Biochemist: The target is a type II toxin-antitoxin system RelE/ParE family toxin from Alphaproteobacteria: MKVVVREAARRDLDDIFNWISKDSPRAANIVVERIVLRVNRLATPGLASIGRPGLVEGTRELIEPPYIIVYRIDIAANELIVLNIVHGARKRDG

The starting design is a 63-residue minibinder: MKLDNDLLSVLISIAKRQKKRVIKAVAAAEEEDSDDVEEKAKEEIEAYLSFLKFILKFIKAQQ

Folding the sequences together gives this model.
């Protein structure tokens, strides 16, 4: 399954990296590496459905503490589309 | 074959930011003669090199 990372998710991850890097560049790397590896595994055939239904219809969420990976599956395109990566302690609209 | 994996392009973009952080930290260590500033430069260099190694492993795993 092909992974597509939308611009919003790229900006989310960049912001996460920059924020953590102020205190620890190693910790920032670990977070990025974990998220990337988790998304890569999620794109494995049969594993894309392990996330829970998201707040927005048609989306799914996978928790990689303290972050939440928000994604969508496009079956026709055989794509896993990463929409956002948000901090679980942050309130999202709703 | 081109890099057709958005995850790899994300990793490369972050590696470019780390390179900028290393350059900045090294410049600061050359300007300010303190153990704290030099230690931070070492941390940035080590993190950058470790992250490049991770990227290489990620590329290998995609084959």

Where do they meet?

Structural biologist: Binder helix 1 lies against the target's strand at V3 and V5, nonpolar residues including F17 and V36, and charged R10 and D14. Helix 2 covers the target from P25 to N40. All structures and binding changes here are computed, and none is confirmed by measurement.

Biochemist: Take E to L at position 43 and E to F at 44. In helix 2, E43 grazes target P25 and E44 rests against it. What's the impact on binding strength?

Structural biologist: It is predicted to be unaffected. Both replacements meet P25 much as before, so extra hydrophobicity seems to offer little here.

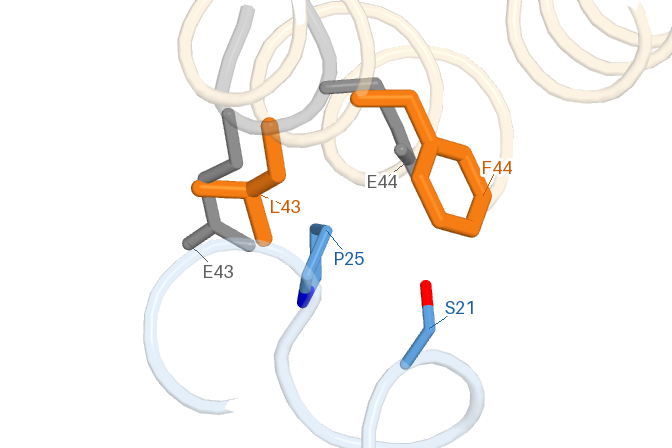
E to L at 43 and E to F at 44 near target S21 and P25, with old side chains gray, new ones orange and target residues blue. Throughout, dashed lines are the polar contacts of just the one model drawn; a bond that most other predictions lack is treated as absent in the text.

Biochemist: Binder L7, in helix 1, touches target V3, V36, V39 and N40; F51, in helix 2, touches target N29, V32 and E33. True or false: L to Q at position 7 with F to M at 51 costs binding.

Structural biologist: False; predicted binding is retained. Q7 keeps V3 and V36, hydrogen-bonding to the latter's backbone, while M51 keeps only N29. New contacts from the binder's N-terminus may compensate.

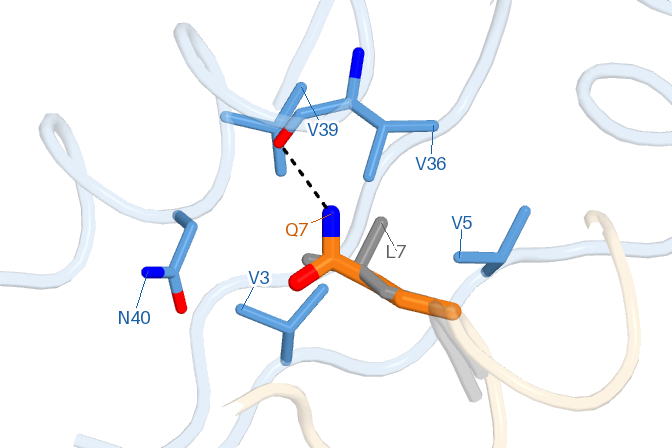
L to Q at 7, with target V3, V36, V39 and N40.

Biochemist: Would N to E at position 5 with Q to N at 62 be a gain or a loss? Binder N5 has no steady partner, and Q62 hydrogen-bonds to target N40.

Structural biologist: A predicted gain, making this the best design so far, so both swaps carry forward. Neither new residue holds the target, but binder K2 and L3 now reach target N40, and L3 also meets target V36. The contacts don't reveal which swap helps.

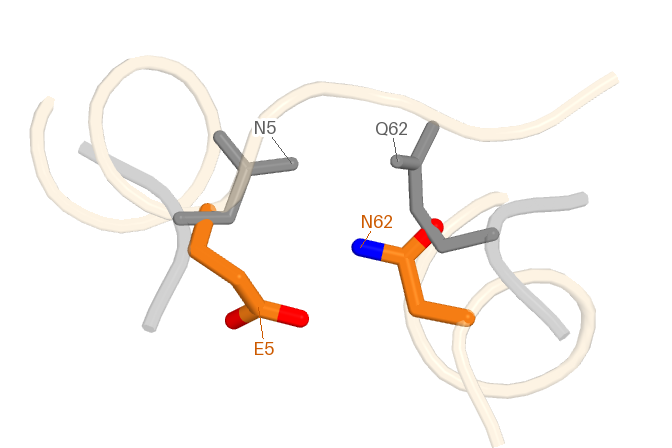
N to E at 5 and Q to N at 62, with the old binder laid onto the new pose.

Biochemist: In helix 1, V10 touches target V5 and R10, while A25 has no lasting contact. After V to I at position 10 and A to K at 25, is binding more or less avid?

Structural biologist: Apparently neither; modelled binding looks unchanged. I10 keeps the same partners and K25 finds none, suggesting room for a slightly larger aliphatic group at 10.

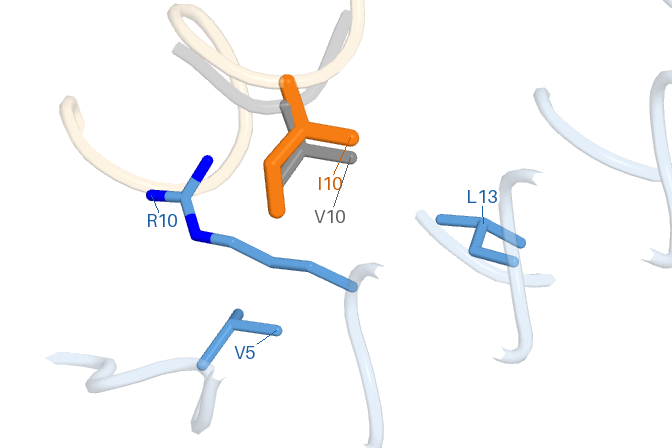
V to I at 10, with target V5, R10 and L13.

Biochemist: What's the outcome of V to P at that same position 10, with F to I at 54? In helix 2, F54 lies against target E33 and L37.

Structural biologist: A large predicted reduction. P10 trades target V5 and R10 for L13, and I54 loses L37. Proline probably distorts helix 1, though the smaller side chain at 54 may contribute.

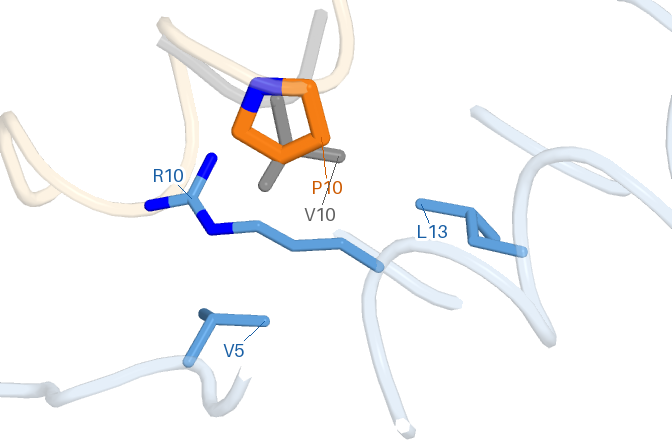
V to P at 10, with target V5, R10 and L13.

Biochemist: In helix 1, S9 hydrogen-bonds to target R10 and L11 touches target V36. What's the likely effect of S to W at position 9 with L to D at 11?

Structural biologist: A loss is expected. W9 only brushes R10, and D11 sits against V36. Either the missing hydrogen bond or a charge on nonpolar surface could be responsible.

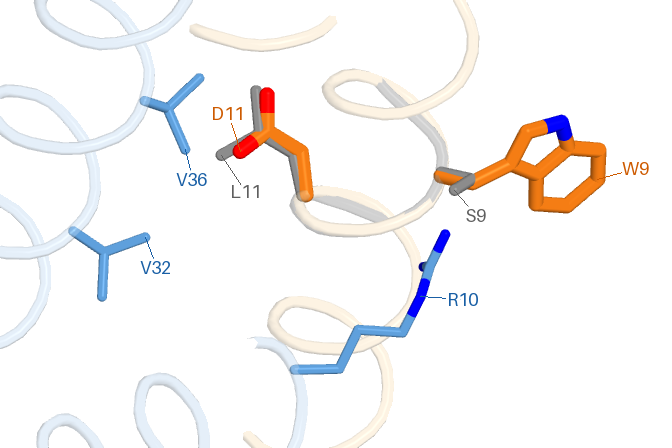
S to W at 9 and L to D at 11, with target R10, V32 and V36.

Biochemist: Binder loop residue D4 hydrogen-bonds with target V3 and N40, and V10 meets target V5 and R10. How do D to N at position 4 and V to H at 10 affect binding strength?

Structural biologist: Computed strength decreases. N4 keeps both partners, while H10 leaves V5 and reaches target L13 and D14. Binder K2 and L3 lose their hold. Histidine may fit poorly where valine sat, but its effect isn't isolated.

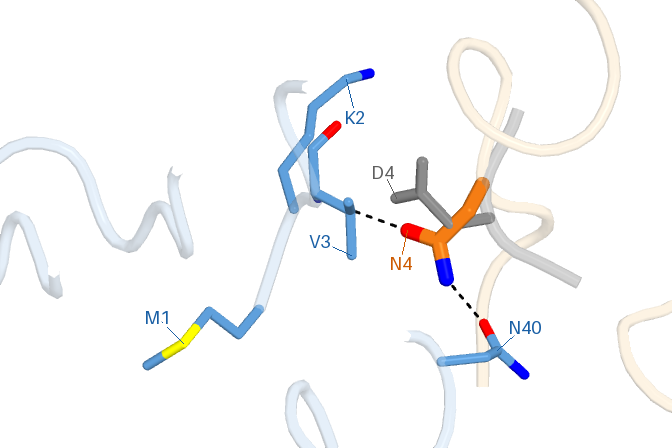
D to N at 4, with target V3 and N40.

Biochemist: Further along helix 1, Q18 and R21 touch target F17 and hydrogen-bond to target N29 and S21, respectively. True or false: Q to L at position 18 with R to D at 21 costs binding.

Structural biologist: False; it is predicted to hold. L18 stays against F17, while D21 only skims F17 and S21. Those hydrogen bonds appear dispensable.

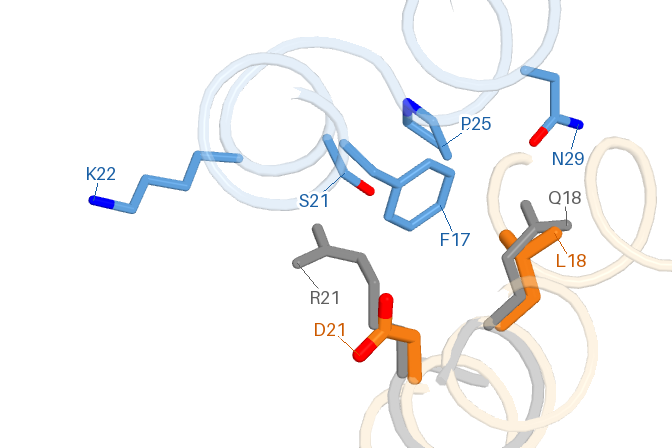
Q to L at 18 and R to D at 21, with target F17, S21 and N29.

Biochemist: From those same residues, would Q to R at position 18 with R to E at 21 be a gain or a loss?

Structural biologist: Neither one, as modelled. R18 keeps target F17 and N29 and bonds to the backbone of target P25; E21 has no steady contact. This end of the helix seems permissive.

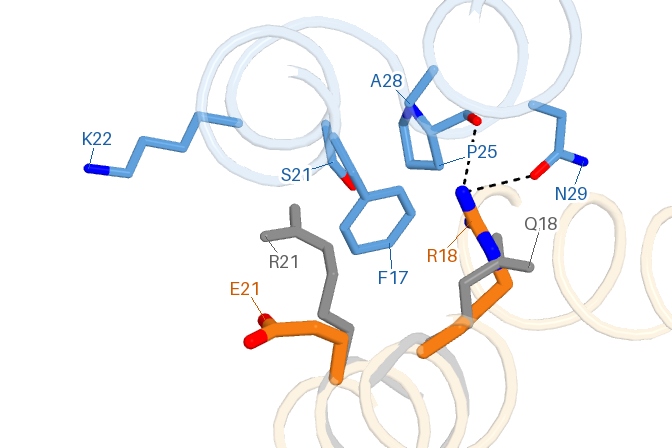
Q to R at 18 and R to E at 21, with target F17, P25 and N29.

Biochemist: Binder R17 forms a salt bridge with target D14 and, like neighbouring Q18, touches target F17. After R to Q at position 17 and Q to M at 18, is binding more or less avid?

Structural biologist: Predicted binding looks unchanged. Q17 hydrogen-bonds to target D14 and N18, and binder M18 lies against target F17 and N29. Neutral hydrogen bonds may stand in for the bridge.

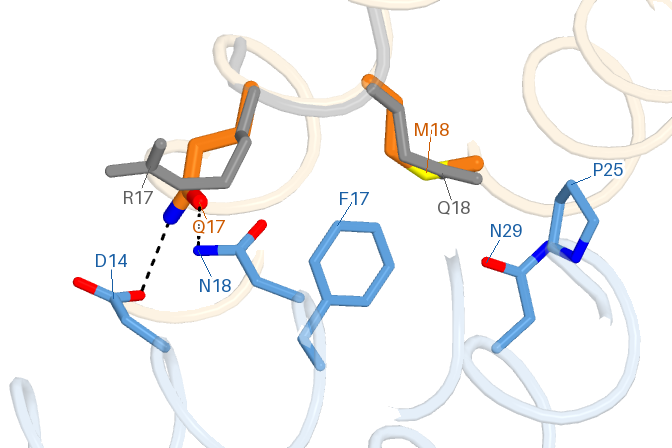
R to Q at 17 and Q to M at 18, with target D14, F17, N18 and N29.

Biochemist: What's the outcome of L to H at position 11 with R to K at 21? The leucine meets target V36, the arginine target F17 and S21.

Structural biologist: A predicted reduction. H11 leaves V36 for target E33; K21 keeps its neighbours without the hydrogen bond. Since other variants tolerate changes at 21, losing leucine is the likelier cause.

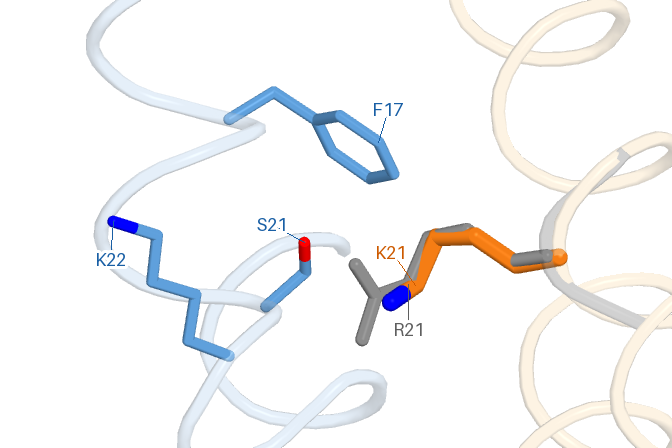
R to K at 21, with target F17, S21 and K22.

Biochemist: In helix 1, D6 bonds to target V5's backbone and pairs with target R10, while L7 sits among target V3, V36, V39 and N40. What's the likely effect of D to I at position 6 with L to F at 7?

Structural biologist: A large loss is expected. I6 touches V5 but forfeits both polar interactions, and F7 exchanges V3 and N40 for V5. Lost charge pairing and added bulk could both matter.

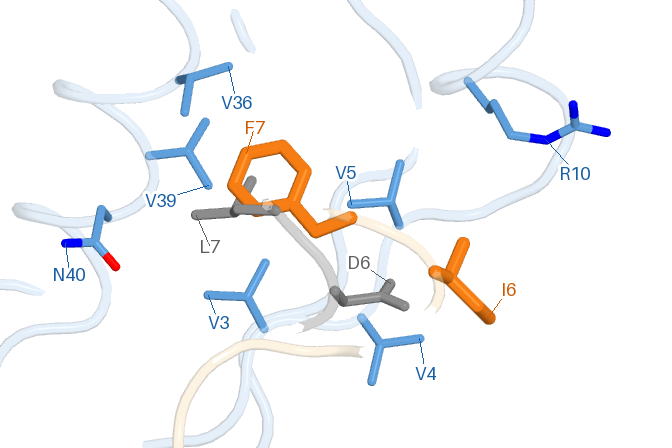
D to I at 6 and L to F at 7, with target V3, V5, R10 and V36.

Biochemist: I14, in helix 1, nestles against target L13, F17 and V32, and binder R21 meets target F17 and S21. What's the impact of I to S at position 14 with R to D at 21?

Structural biologist: Predicted binding falls sharply, and the binder can't be placed reliably enough to read contacts. Aspartate at 21 is tolerated in an earlier variant, which points to I14 as a hydrophobic anchor that small, polar serine cannot replace.

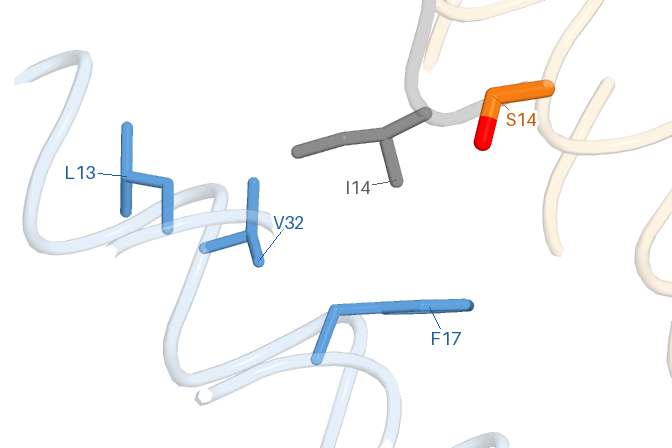
I to S at 14, with the variant laid onto the earlier pose beside target L13, F17 and V32.

Biochemist: True or false: L to I at position 7 with E to D at 44 costs binding. The leucine occupies that valine-rich patch, and the glutamate meets target P25.

Structural biologist: True, by prediction. I7 keeps target V3 and N40 but loses V36 and V39, and the shorter D44 scarcely reaches P25. Side-chain shape and reach may matter even when chemistry is conserved.

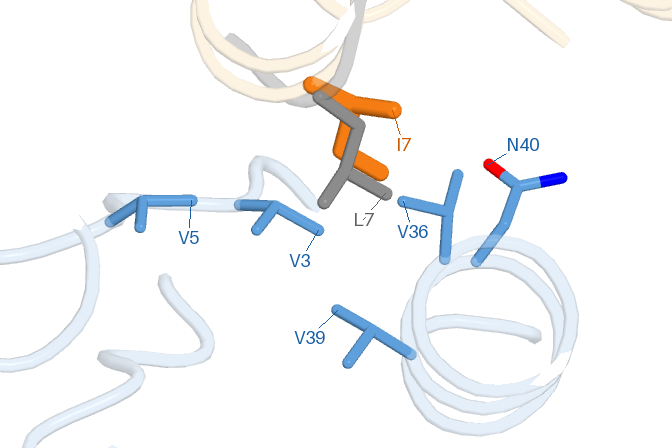
L to I at 7, with target V3, V36, V39 and N40.

Biochemist: Binder D4 holds target V3 and N40, and F54 covers target E33 and L37. Would D to Y at position 4 with F to M at 54 be a gain or a loss?

Structural biologist: A computed loss. Y4 merely grazes N40, the binder's N-terminus shifts its contacts toward the target strand, and M54 loses L37. Either the rearranged loop or the missing ring at 54 could explain it.

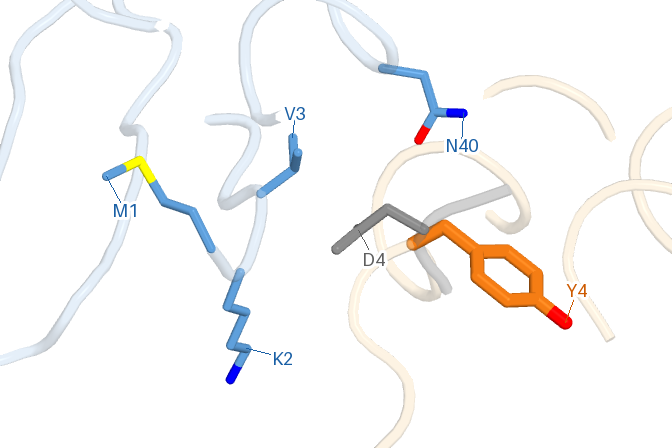
D to Y at 4, with target K2, V3 and N40.

Biochemist: In helix 1, R17 meets target D14 and F17, while I23 has no steady partner. After R to K at position 17 and I to K at 23, is binding more or less avid?

Structural biologist: More avid, the prediction suggests; this becomes the best design so far, and both swaps carry forward. K17 keeps the D14 salt bridge but leaves F17, and K23 makes no lasting contact. The contacts don't explain the gain.

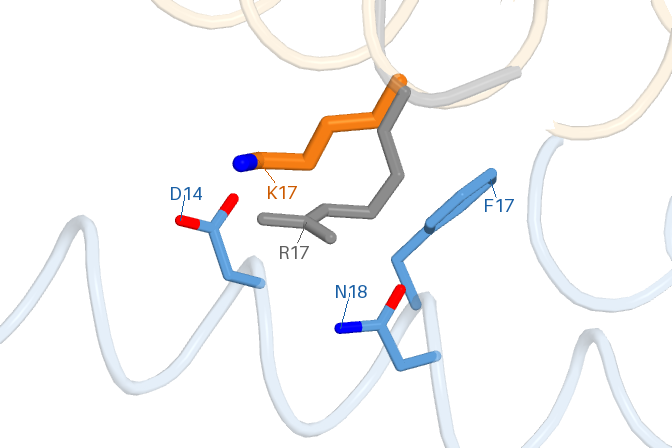
R to K at 17, with target D14, F17 and N18.

Biochemist: What's the outcome of L to Q at position 7 with S to A at 9? The leucine still fills the valine patch, and the serine bonds to target R10.

Structural biologist: A large predicted reduction. Q7 touches target V3 and bonds to target V36's backbone, A9 loses R10, and binder D6 loses its salt bridge too. Glutamine at 7 is tolerated in an earlier variant, so the looser hold on R10 or the changed background may be decisive.

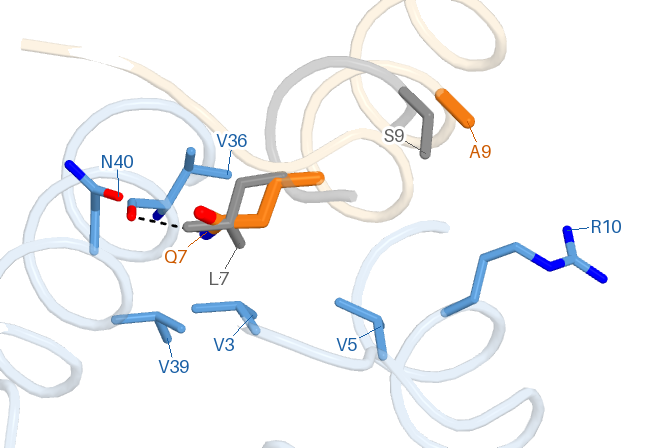
L to Q at 7 and S to A at 9, with target V3, R10 and V36.

Biochemist: Binder Q18 meets target F17 and N29, and E43 grazes target P25. What's the likely effect of Q to Y at position 18 with E to R at 43?

Structural biologist: No real change is expected. Y18 preserves both partners, including the N29 hydrogen bond, and R43 stays peripheral. Both positions again seem accommodating.

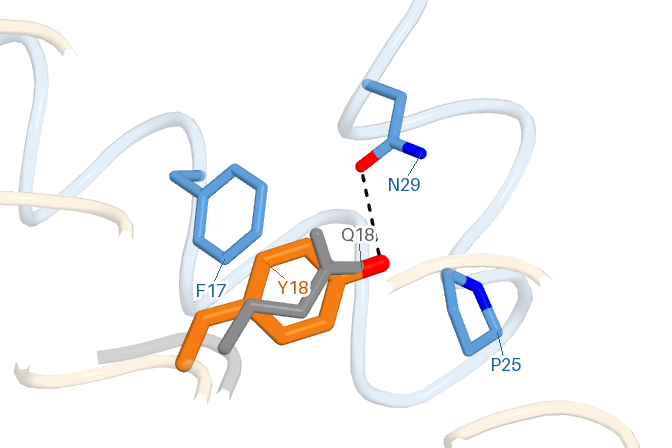
Q to Y at 18, with target F17, P25 and N29.

Biochemist: Which design is best overall?

Structural biologist: The one combining N to E at position 5, R to K at 17, I to K at 23 and Q to N at 62. It has a confidently modelled interface and is predicted to bind better than the start: MKLDEDLLSVLISIAKKQKKRVKKAVAAAEEEDSDDVEEKAKEEIEAYLSFLKFILKFIKANQ

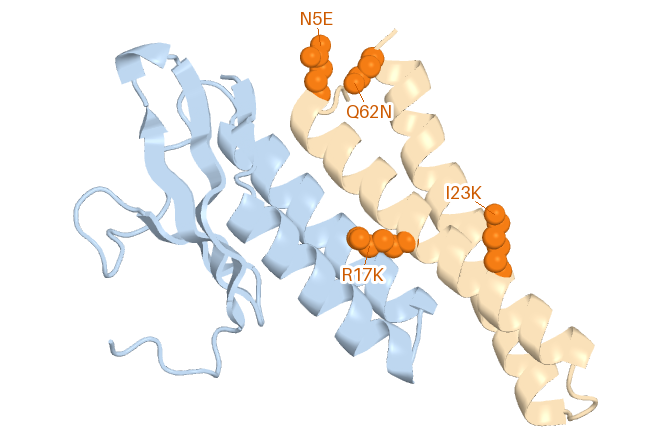
The final complex, with the target pale blue, the binder pale orange and side chains differing from the start as orange spheres.

Biochemist: What does this target want from a binder?

Structural biologist: The predictions favor an aliphatic stripe on helix 1: L7 and L11 against the target's valines, valine or isoleucine at 10, and I14 against target F17 and V32. Around it, they favor binder D6 and S9 engaging target R10, an N-terminal loop reaching target V3 and N40, and binder F54 covering target L37. Position 17 suits a positive or hydrogen-bonding partner for target D14, while binder positions 18, 21 and 43 accept varied chemistry.

The swaps come in pairs, so individual roles remain inferences. Still, the predictions argue against proline or histidine at 10, polar residues at 11 or 14, shrinking 54, and giving up the bonds to target R10; replacing binder L7 is risky. Both predicted gains come from swaps at or beyond the interface's edge that leave the stripe's residues in place.